A nanobody against a four-helix bundle copper-binding protein

The surface covered by the binder was a mostly helical face of a four-helix bundle copper-binding protein from Persephonella sp. Two helical stretches and the loop between them presented nonpolar side chains bordered by lysines and glutamates. The binder was a 125-residue nanobody.

Target sequence, possibly one domain of the protein: MSKKLKFGLINLIFFKLSFAQSISELQIKYQKLACKILEKSYQTCFEASQRLNIFKDSDGCNELSLEILSATVEEYKKTDKAFMELAKRASIVCFKACMGDDEVLNNIRNECNTR

Starting nanobody sequence: EVQLVESGGGLVQPGGSLRLSCAASGVGKFRTIVGWFRQAPGKGREFVATHARSNSGGRTNYADSVKGRFTISRDNAGNSVYLQMNSLRAEDTAVYYCLFLRIAVFLTDSPFVYWGQGTQVTVSS

Backbone model:
Amino acid sequence: MSKKLKFGLINLIFFKLSFAQSISELQIKYQKLACKILEKSYQTCFEASQRLNIFKDSDGCNELSLEILSATVEEYKKTDKAFMELAKRASIVCFKACMGDDEVLNNIRNECNTR
Amino acid sequence: EVQLVESGGGLVQPGGSLRLSCAASGVGKFRTIVGWFRQAPGKGREFVATHARSNSGGRTNYADSVKGRFTISRDNAGNSVYLQMNSLRAEDTAVYYCLFLRIAVFLTDSPFVYWGQGTQVTVSS
Repeated sequence: MSKKLKFGLINLIFFKLSFAQSISELQIKYQKLACKILEKSYQTCFEASQRLNIFKDSDGCNELSLEILSATVEEYKKTDKAFMELAKRASIVCFKACMGDDEVLNNIRNECNTR
Repeated sequence: EVQLVESGGGLVQPGGSLRLSCAASGVGKFRTIVGWFRQAPGKGREFVATHARSNSGGRTNYADSVKGRFTISRDNAGNSVYLQMNSLRAEDTAVYYCLFLRIAVFLTDSPFVYWGQGTQVTVSS
């Protein structure tokens, strides 16, 4: 292998490693944001229903979950597919929290907490 | 600081009407669900009505006991909430509390819910 070819291959490998590190850092930031949104959605809807008794039936909980969906999309001003799926997931978490489903919090913590 | 002040309560005969108002300050531009709860003597606080603002003009929800008789509304700025109470009955006698529920999912330490001090409604002959 010539020195020029070997040098070009080393630079290409270094570029790919730096790009992979940047992608990993972006994925970690997204995961942290997603976890904060899901946990806050749980807390908000659990408070409203289980502690304040405001939305204690399925119709009320559905209304609250739709407001969480709308608020999440509006406040973050994001429309990409991954974020829209996150917003829908936050709405589902809200509905389950509102209906008193304790299992959903454990699932969020297992997914988001690296132990 | 969020502050809620109710007004418009009083004494009214059965079949009469009252309009309650709740003026809010310190809520800023937060997206909120607003509502009314009531508490009769010796009972817990019970849900009356909510208004959740949405892009399509808002969603309302009412307790079955007041549906068709009470109407919740909110001004354009969202800083005042109203409860129009028609066809009042003795069982509507209670202290009425307005509620602002903050539904923003950002990581703030602000309380999720704010209550007013209450306004008395008495329906009696």

Residues are numbered sequentially along each chain, without an antibody numbering scheme. Every structure, and every gain, loss or tie described here, was estimated by computation rather than measured. Each design was made from, and compared with, the best so far, called the working design.

1. A104Q replaced a CDR3 alanine that only grazed the target's Glu75. Binding was expected to stay level with the starting design, which was retained. Gln104 formed a backbone hydrogen bond to the target's Thr44, an interaction that needs no particular side chain.

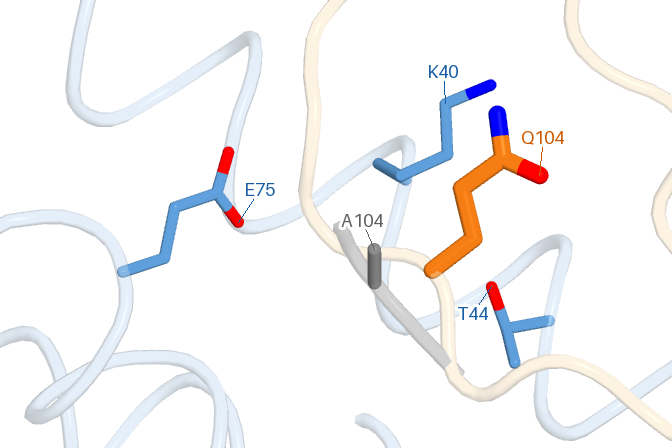
Replacement A104Q near target Lys40, Thr44 and Glu75, with the old side chain in gray, the new one in orange and target residues in blue. Dashes in these pictures mark polar contacts in a single prediction; the description keeps to bonds found in a majority of the models.

2. R59K exchanged a CDR2 arginine that lay at the edge of contact with the target's Glu63. Modeling suggested that the binder retained its affinity, and Arg59 stayed. The lysine rested against Glu63, and either positive side chain seemed acceptable beside this acid.

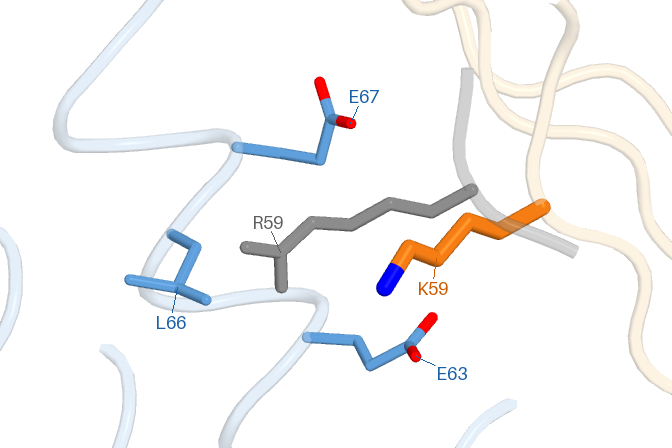
Replacement R59K with target Glu63, Leu66 and Glu67.

3. L107W enlarged a CDR3 leucine that leaned on the target's Lys36. The predicted interface was about as good as before, and the replacement was not adopted. Trp107 left Lys36 and merely brushed the target's Lys40, so the larger ring apparently found little surface to cover.

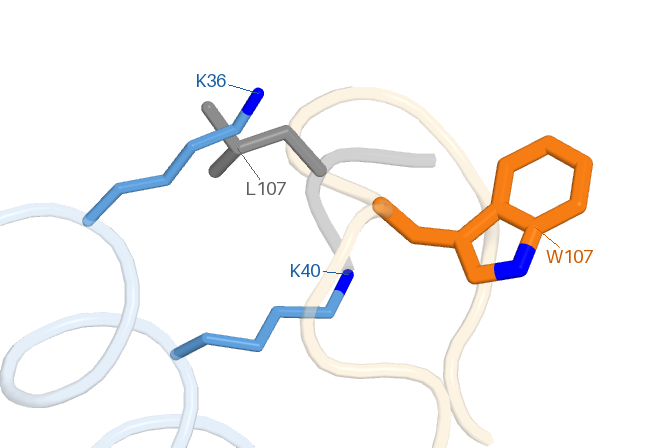
Replacement L107W with target Lys36 and Lys40.

4. F106D put an acid in place of a CDR3 phenylalanine that lay against the target's Glu75 and Tyr76. Predicted recognition of the target was better, and this became the working design. Asp106 touched only Glu75, while the binder's Val105 gained contact with Glu75 and its Trp115 with target Leu52. Two acids side by side would normally repel, so the residue's own contacts did not explain the gain. Removing the ring may have let the loop settle differently.

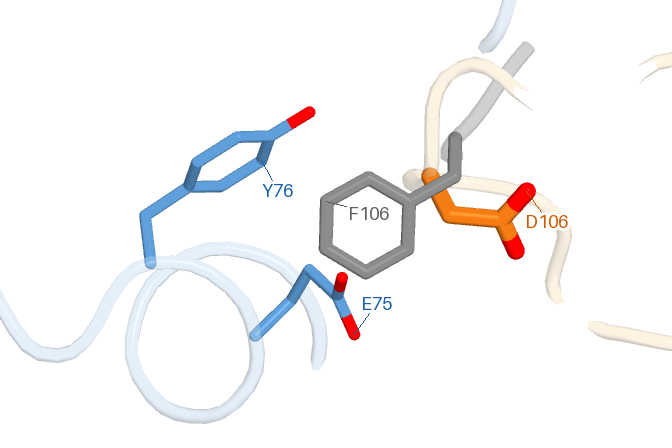
Replacement F106D with target Glu75 and Tyr76.

5. A52L and F112N were made together. In CDR2, Ala52 had scarcely reached the target's Glu63 and Glu67, while in CDR3, Phe112 had covered its Lys40, Gln43 and Thr44. Binding was expected to increase, and both replacements were carried forward. Leu52 of the binder fitted against target Phe55, Glu63 and Glu67, and Asn112 hydrogen-bonded to Thr44. The leucine may have filled a gap and the amide suited a polar patch, but their contributions could not be separated.

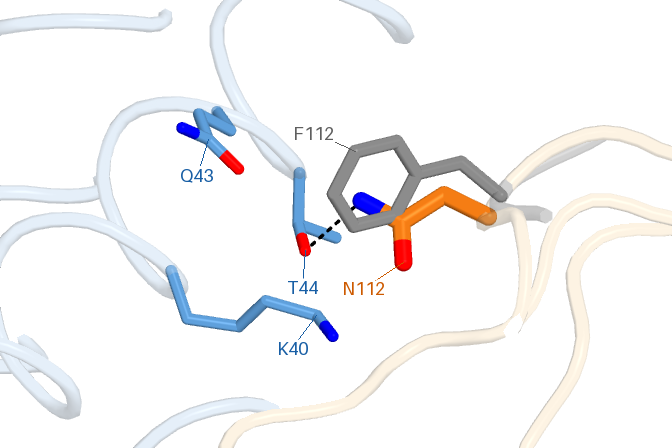
Replacement F112N with target Lys40, Gln43 and Thr44.

6. V113T added a hydroxyl at a CDR3 position where valine had rested on the target's Glu47. The modeled affinity held steady, and valine was kept. Thr113 hydrogen-bonded to Glu47, but such a bond may only repay the cost of displacing water from both partners.

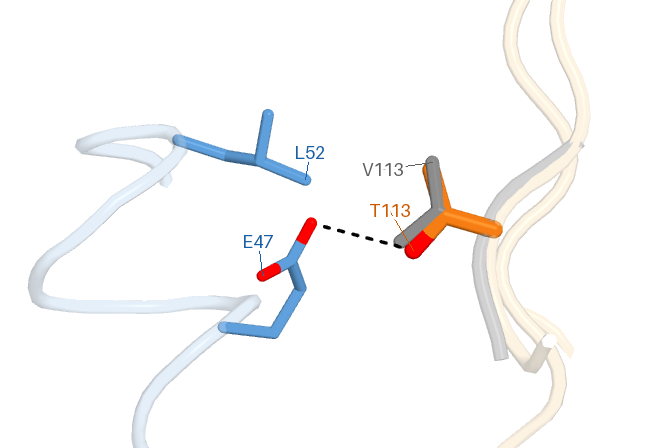
Replacement V113T with target Glu47 and Leu52.

7. L101E placed a charge in CDR3 where leucine had contacted the target's Ala48. The interface was predicted to be worse than that of the working design, and the replacement was dropped. Glu101 formed a salt bridge with target Arg51, but the binder's Ile33 lost contact with target Phe55 and its Phe37 with target Leu52, each finding another partner. The ion pair probably could not compensate for a carboxylate in a largely nonpolar site close to the target's Glu47.

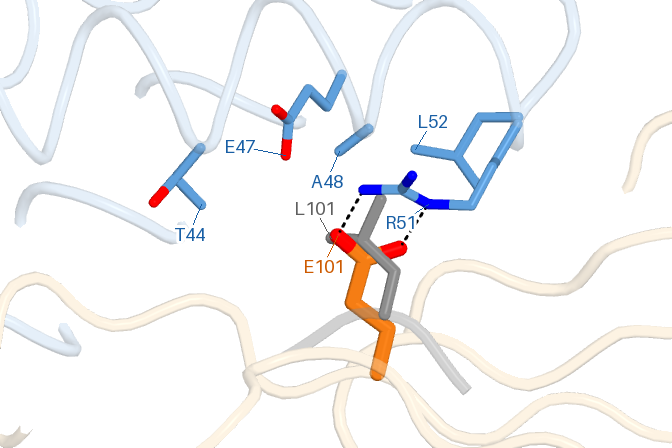
Replacement L101E with target Thr44, Glu47, Ala48, Arg51 and Leu52.

8. N112Y restored an aromatic ring where the CDR3 asparagine had hydrogen-bonded to the target's Thr44. Recognition remained intact in the model, and Asn112 stayed. Tyr112 lay along target Lys40 and Gln43 and hydrogen-bonded to the latter. One polar interaction seemed to substitute for another, so a small side chain was not required here.

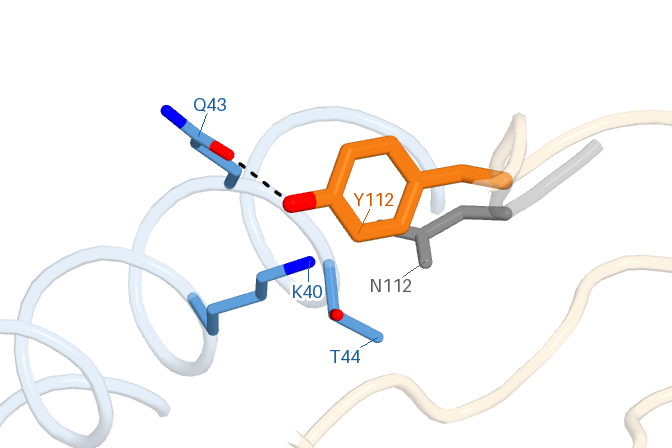
Replacement N112Y with target Lys40, Gln43 and Thr44.

9. R31Y and L52F introduced two rings at once. Arg31 in CDR1 had formed salt bridges with the target's Glu67 and Glu74 and touched Ala71, and Leu52 in CDR2 had met its Phe55, Glu63 and Glu67. Binding was expected to decrease, and neither replacement was kept. Tyr31 lay over target Ser70, Ala71 and Glu74 without bonding to either acid, while Phe52 kept the leucine's partners and added Leu64. Lost polar bonds were a plausible cause, although crowding by Phe52 could not be excluded.

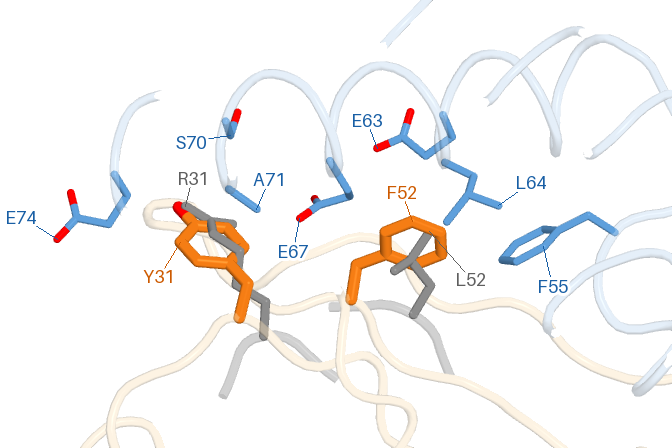
Replacements R31Y and L52F with target Phe55, Glu63, Leu64, Glu67, Ser70, Ala71 and Glu74.

10. R31H changed the same arginine alone, removing the guanidinium that bridged the target's Glu67 and Glu74. Modeling suggested that the binder gained affinity, and His31 entered the working design. It hydrogen-bonded to both glutamates and sat closely against them, Ser70 and Ala71. The binder's Asn55 also gained a hydrogen bond to Glu74. The compact imidazole probably combined the surface contact of a ring with the polar bonds that tyrosine had lacked, making salt bridges dispensable.

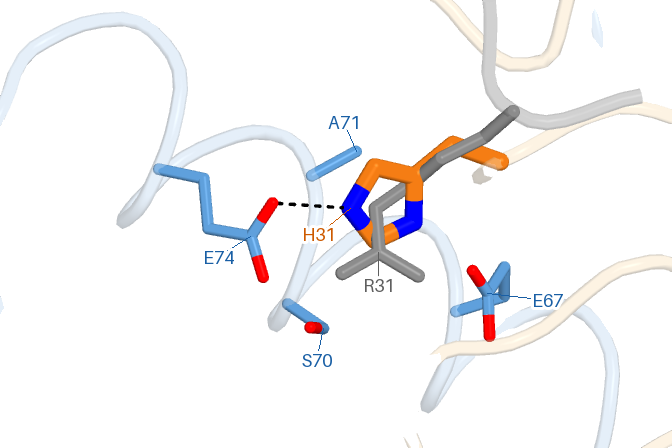
Replacement R31H with target Glu67, Ser70, Ala71 and Glu74.

11. I103L and V105L reshaped two aliphatic CDR3 residues. Ile103 had contacted the target's Leu64, Glu67 and Ile68, while Val105 had touched Ile68 and Thr72 and made a backbone hydrogen bond to Tyr76. The predicted interface was on a par with the working design, which stood unchanged. Leu103 kept the same partners. Leu105 retained Ile68 and the backbone bond but traded Thr72 for target Ile37, Lys40 and Ser41. This region between the helices appeared to accept more than one nonpolar shape.

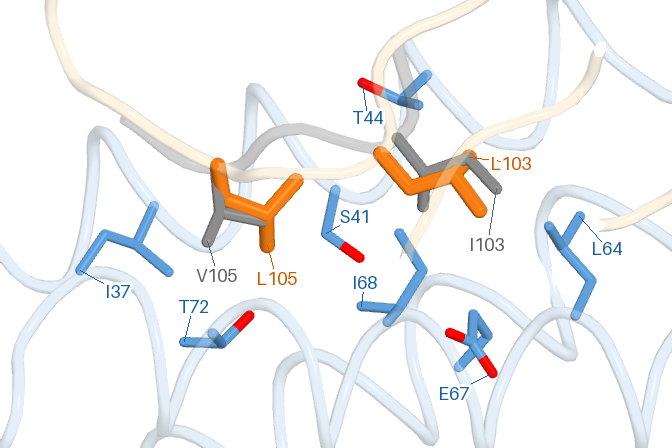
Replacements I103L and V105L with target Ile37, Ser41, Thr44, Leu64, Glu67, Ile68 and Thr72.

12. S54M replaced a CDR2 serine that hydrogen-bonded to the target's Glu67. Predicted recognition was poorer, so the serine was retained. Met54 found no stable partner, and the binder's His31 and Ile103 lost close contact with target Glu67 and Leu64, respectively. The small hydroxyl probably suited the carboxylate and helped to seat the neighboring loops.

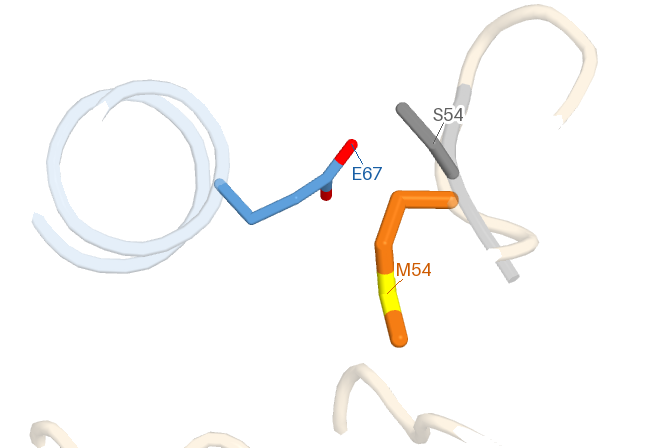
Replacement S54M with target Glu67.

13. N55L removed the adjacent CDR2 amide, which had hydrogen-bonded to the target's Glu74. Binding was expected to remain about the same, and Asn55 stayed. Leu55 only skimmed target Glu67, Ser70 and Glu74, and the binder's His31 fitted less closely against Glu74. The asparagine's bond therefore seemed to contribute little.

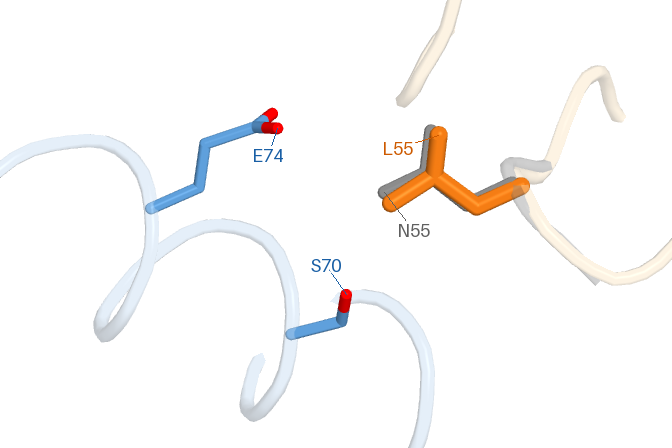
Replacement N55L with target Ser70 and Glu74.

14. L101F put an aromatic ring in place of the CDR3 leucine that touched the target's Ala48. The binder gained affinity in the model, and Phe101 was carried forward. The ring spanned target Thr44, Glu47, Ala48 and Leu52. The binder's Ile33 also reached target Ile54 and its Asn112 bonded to Glu47, although its Val105 and Leu107 each lost a contact. Together with the glutamate result, this suggested a nonpolar site that leucine had only partly filled.

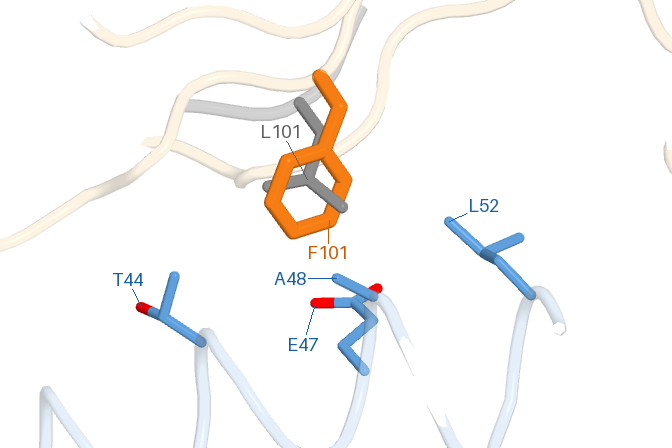
Replacement L101F with target Thr44, Glu47, Ala48 and Leu52.

15. A104M lengthened the CDR3 alanine, whose backbone now hydrogen-bonded to the target's Thr44. The interface was predicted to be worse, and alanine was kept. Met104 reached target Glu75, but the backbone bond disappeared and the binder's Val105 lost Ala71 and Thr72. Glutamine had been tolerated here in an earlier background while making that bond, so displacement of the loop seemed a likelier cause than size alone.

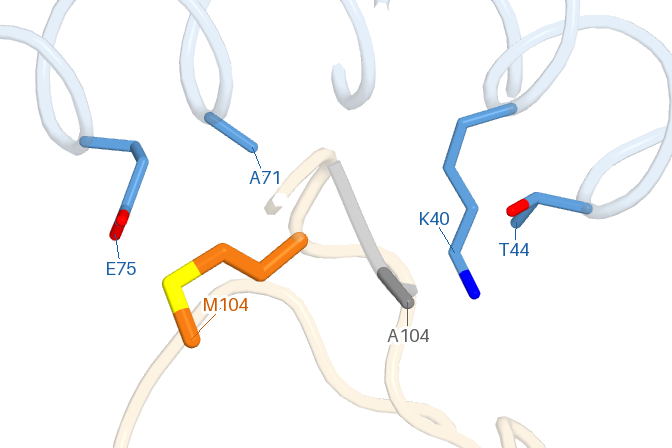
Replacement A104M with target Lys40, Thr44, Ala71 and Glu75.

16. N55I altered the CDR2 asparagine, which by then had only marginal contact with the target's Glu67, Ser70 and Glu74. Modeled recognition was preserved, and the working design was unchanged. Ile55 was equally distant from those residues, consistent with a peripheral position.

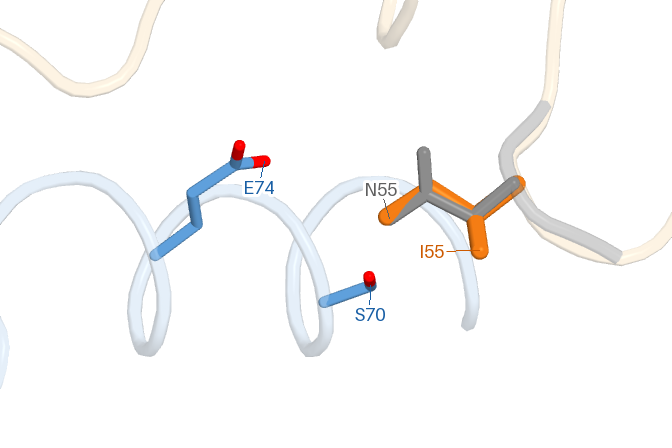
Replacement N55I with target Ser70 and Glu74.

The best design overall was design 14, carrying R31H, A52L, L101F, F106D and F112N. It was predicted to bind far better than the starting nanobody, with a confidently modeled interface.

Final nanobody sequence: EVQLVESGGGLVQPGGSLRLSCAASGVGKFHTIVGWFRQAPGKGREFVATHLRSNSGGRTNYADSVKGRFTISRDNAGNSVYLQMNSLRAEDTAVYYCLFFRIAVDLTDSPNVYWGQGTQVTVSS

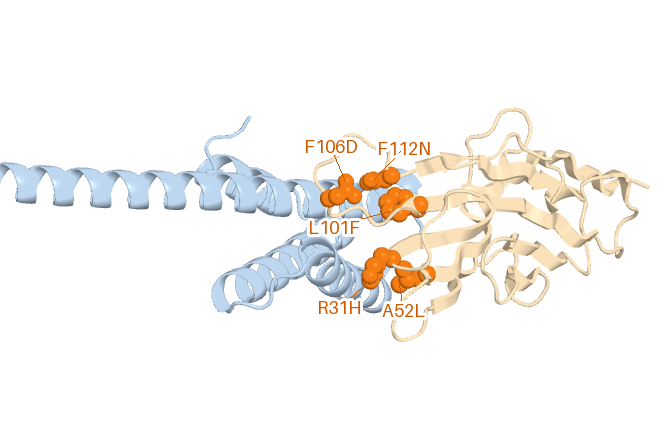
The final complex, with the target in pale blue, the binder in pale orange and the side chains that differ from the start as orange spheres.

The predictions favored a binder that filled this target's nonpolar sites and offered hydrogen bonds to its acidic border. The nonpolar part called for an aromatic ring at binder position 101, over target Ala48 and Leu52, and aliphatic residues at 103 and 105 along the second helical stretch. Binder Ile33 and Phe37 covered the region of target Leu52, Ile54 and Phe55, though they were never varied. The acidic part favored histidine at 31, between Glu67 and Glu74, and serine at 54, beside Glu67. Leucine at 52 and asparagine at 112 were favored as a pair, with tyrosine equally acceptable at 112. Aspartate was preferred to phenylalanine at 106 for reasons that remained unclear, and positions 55, 59, 107 and 113 tolerated the replacements tried. The predictions argued against glutamate at 101, methionine at 54 or 104, and the combination of Tyr31 with Phe52.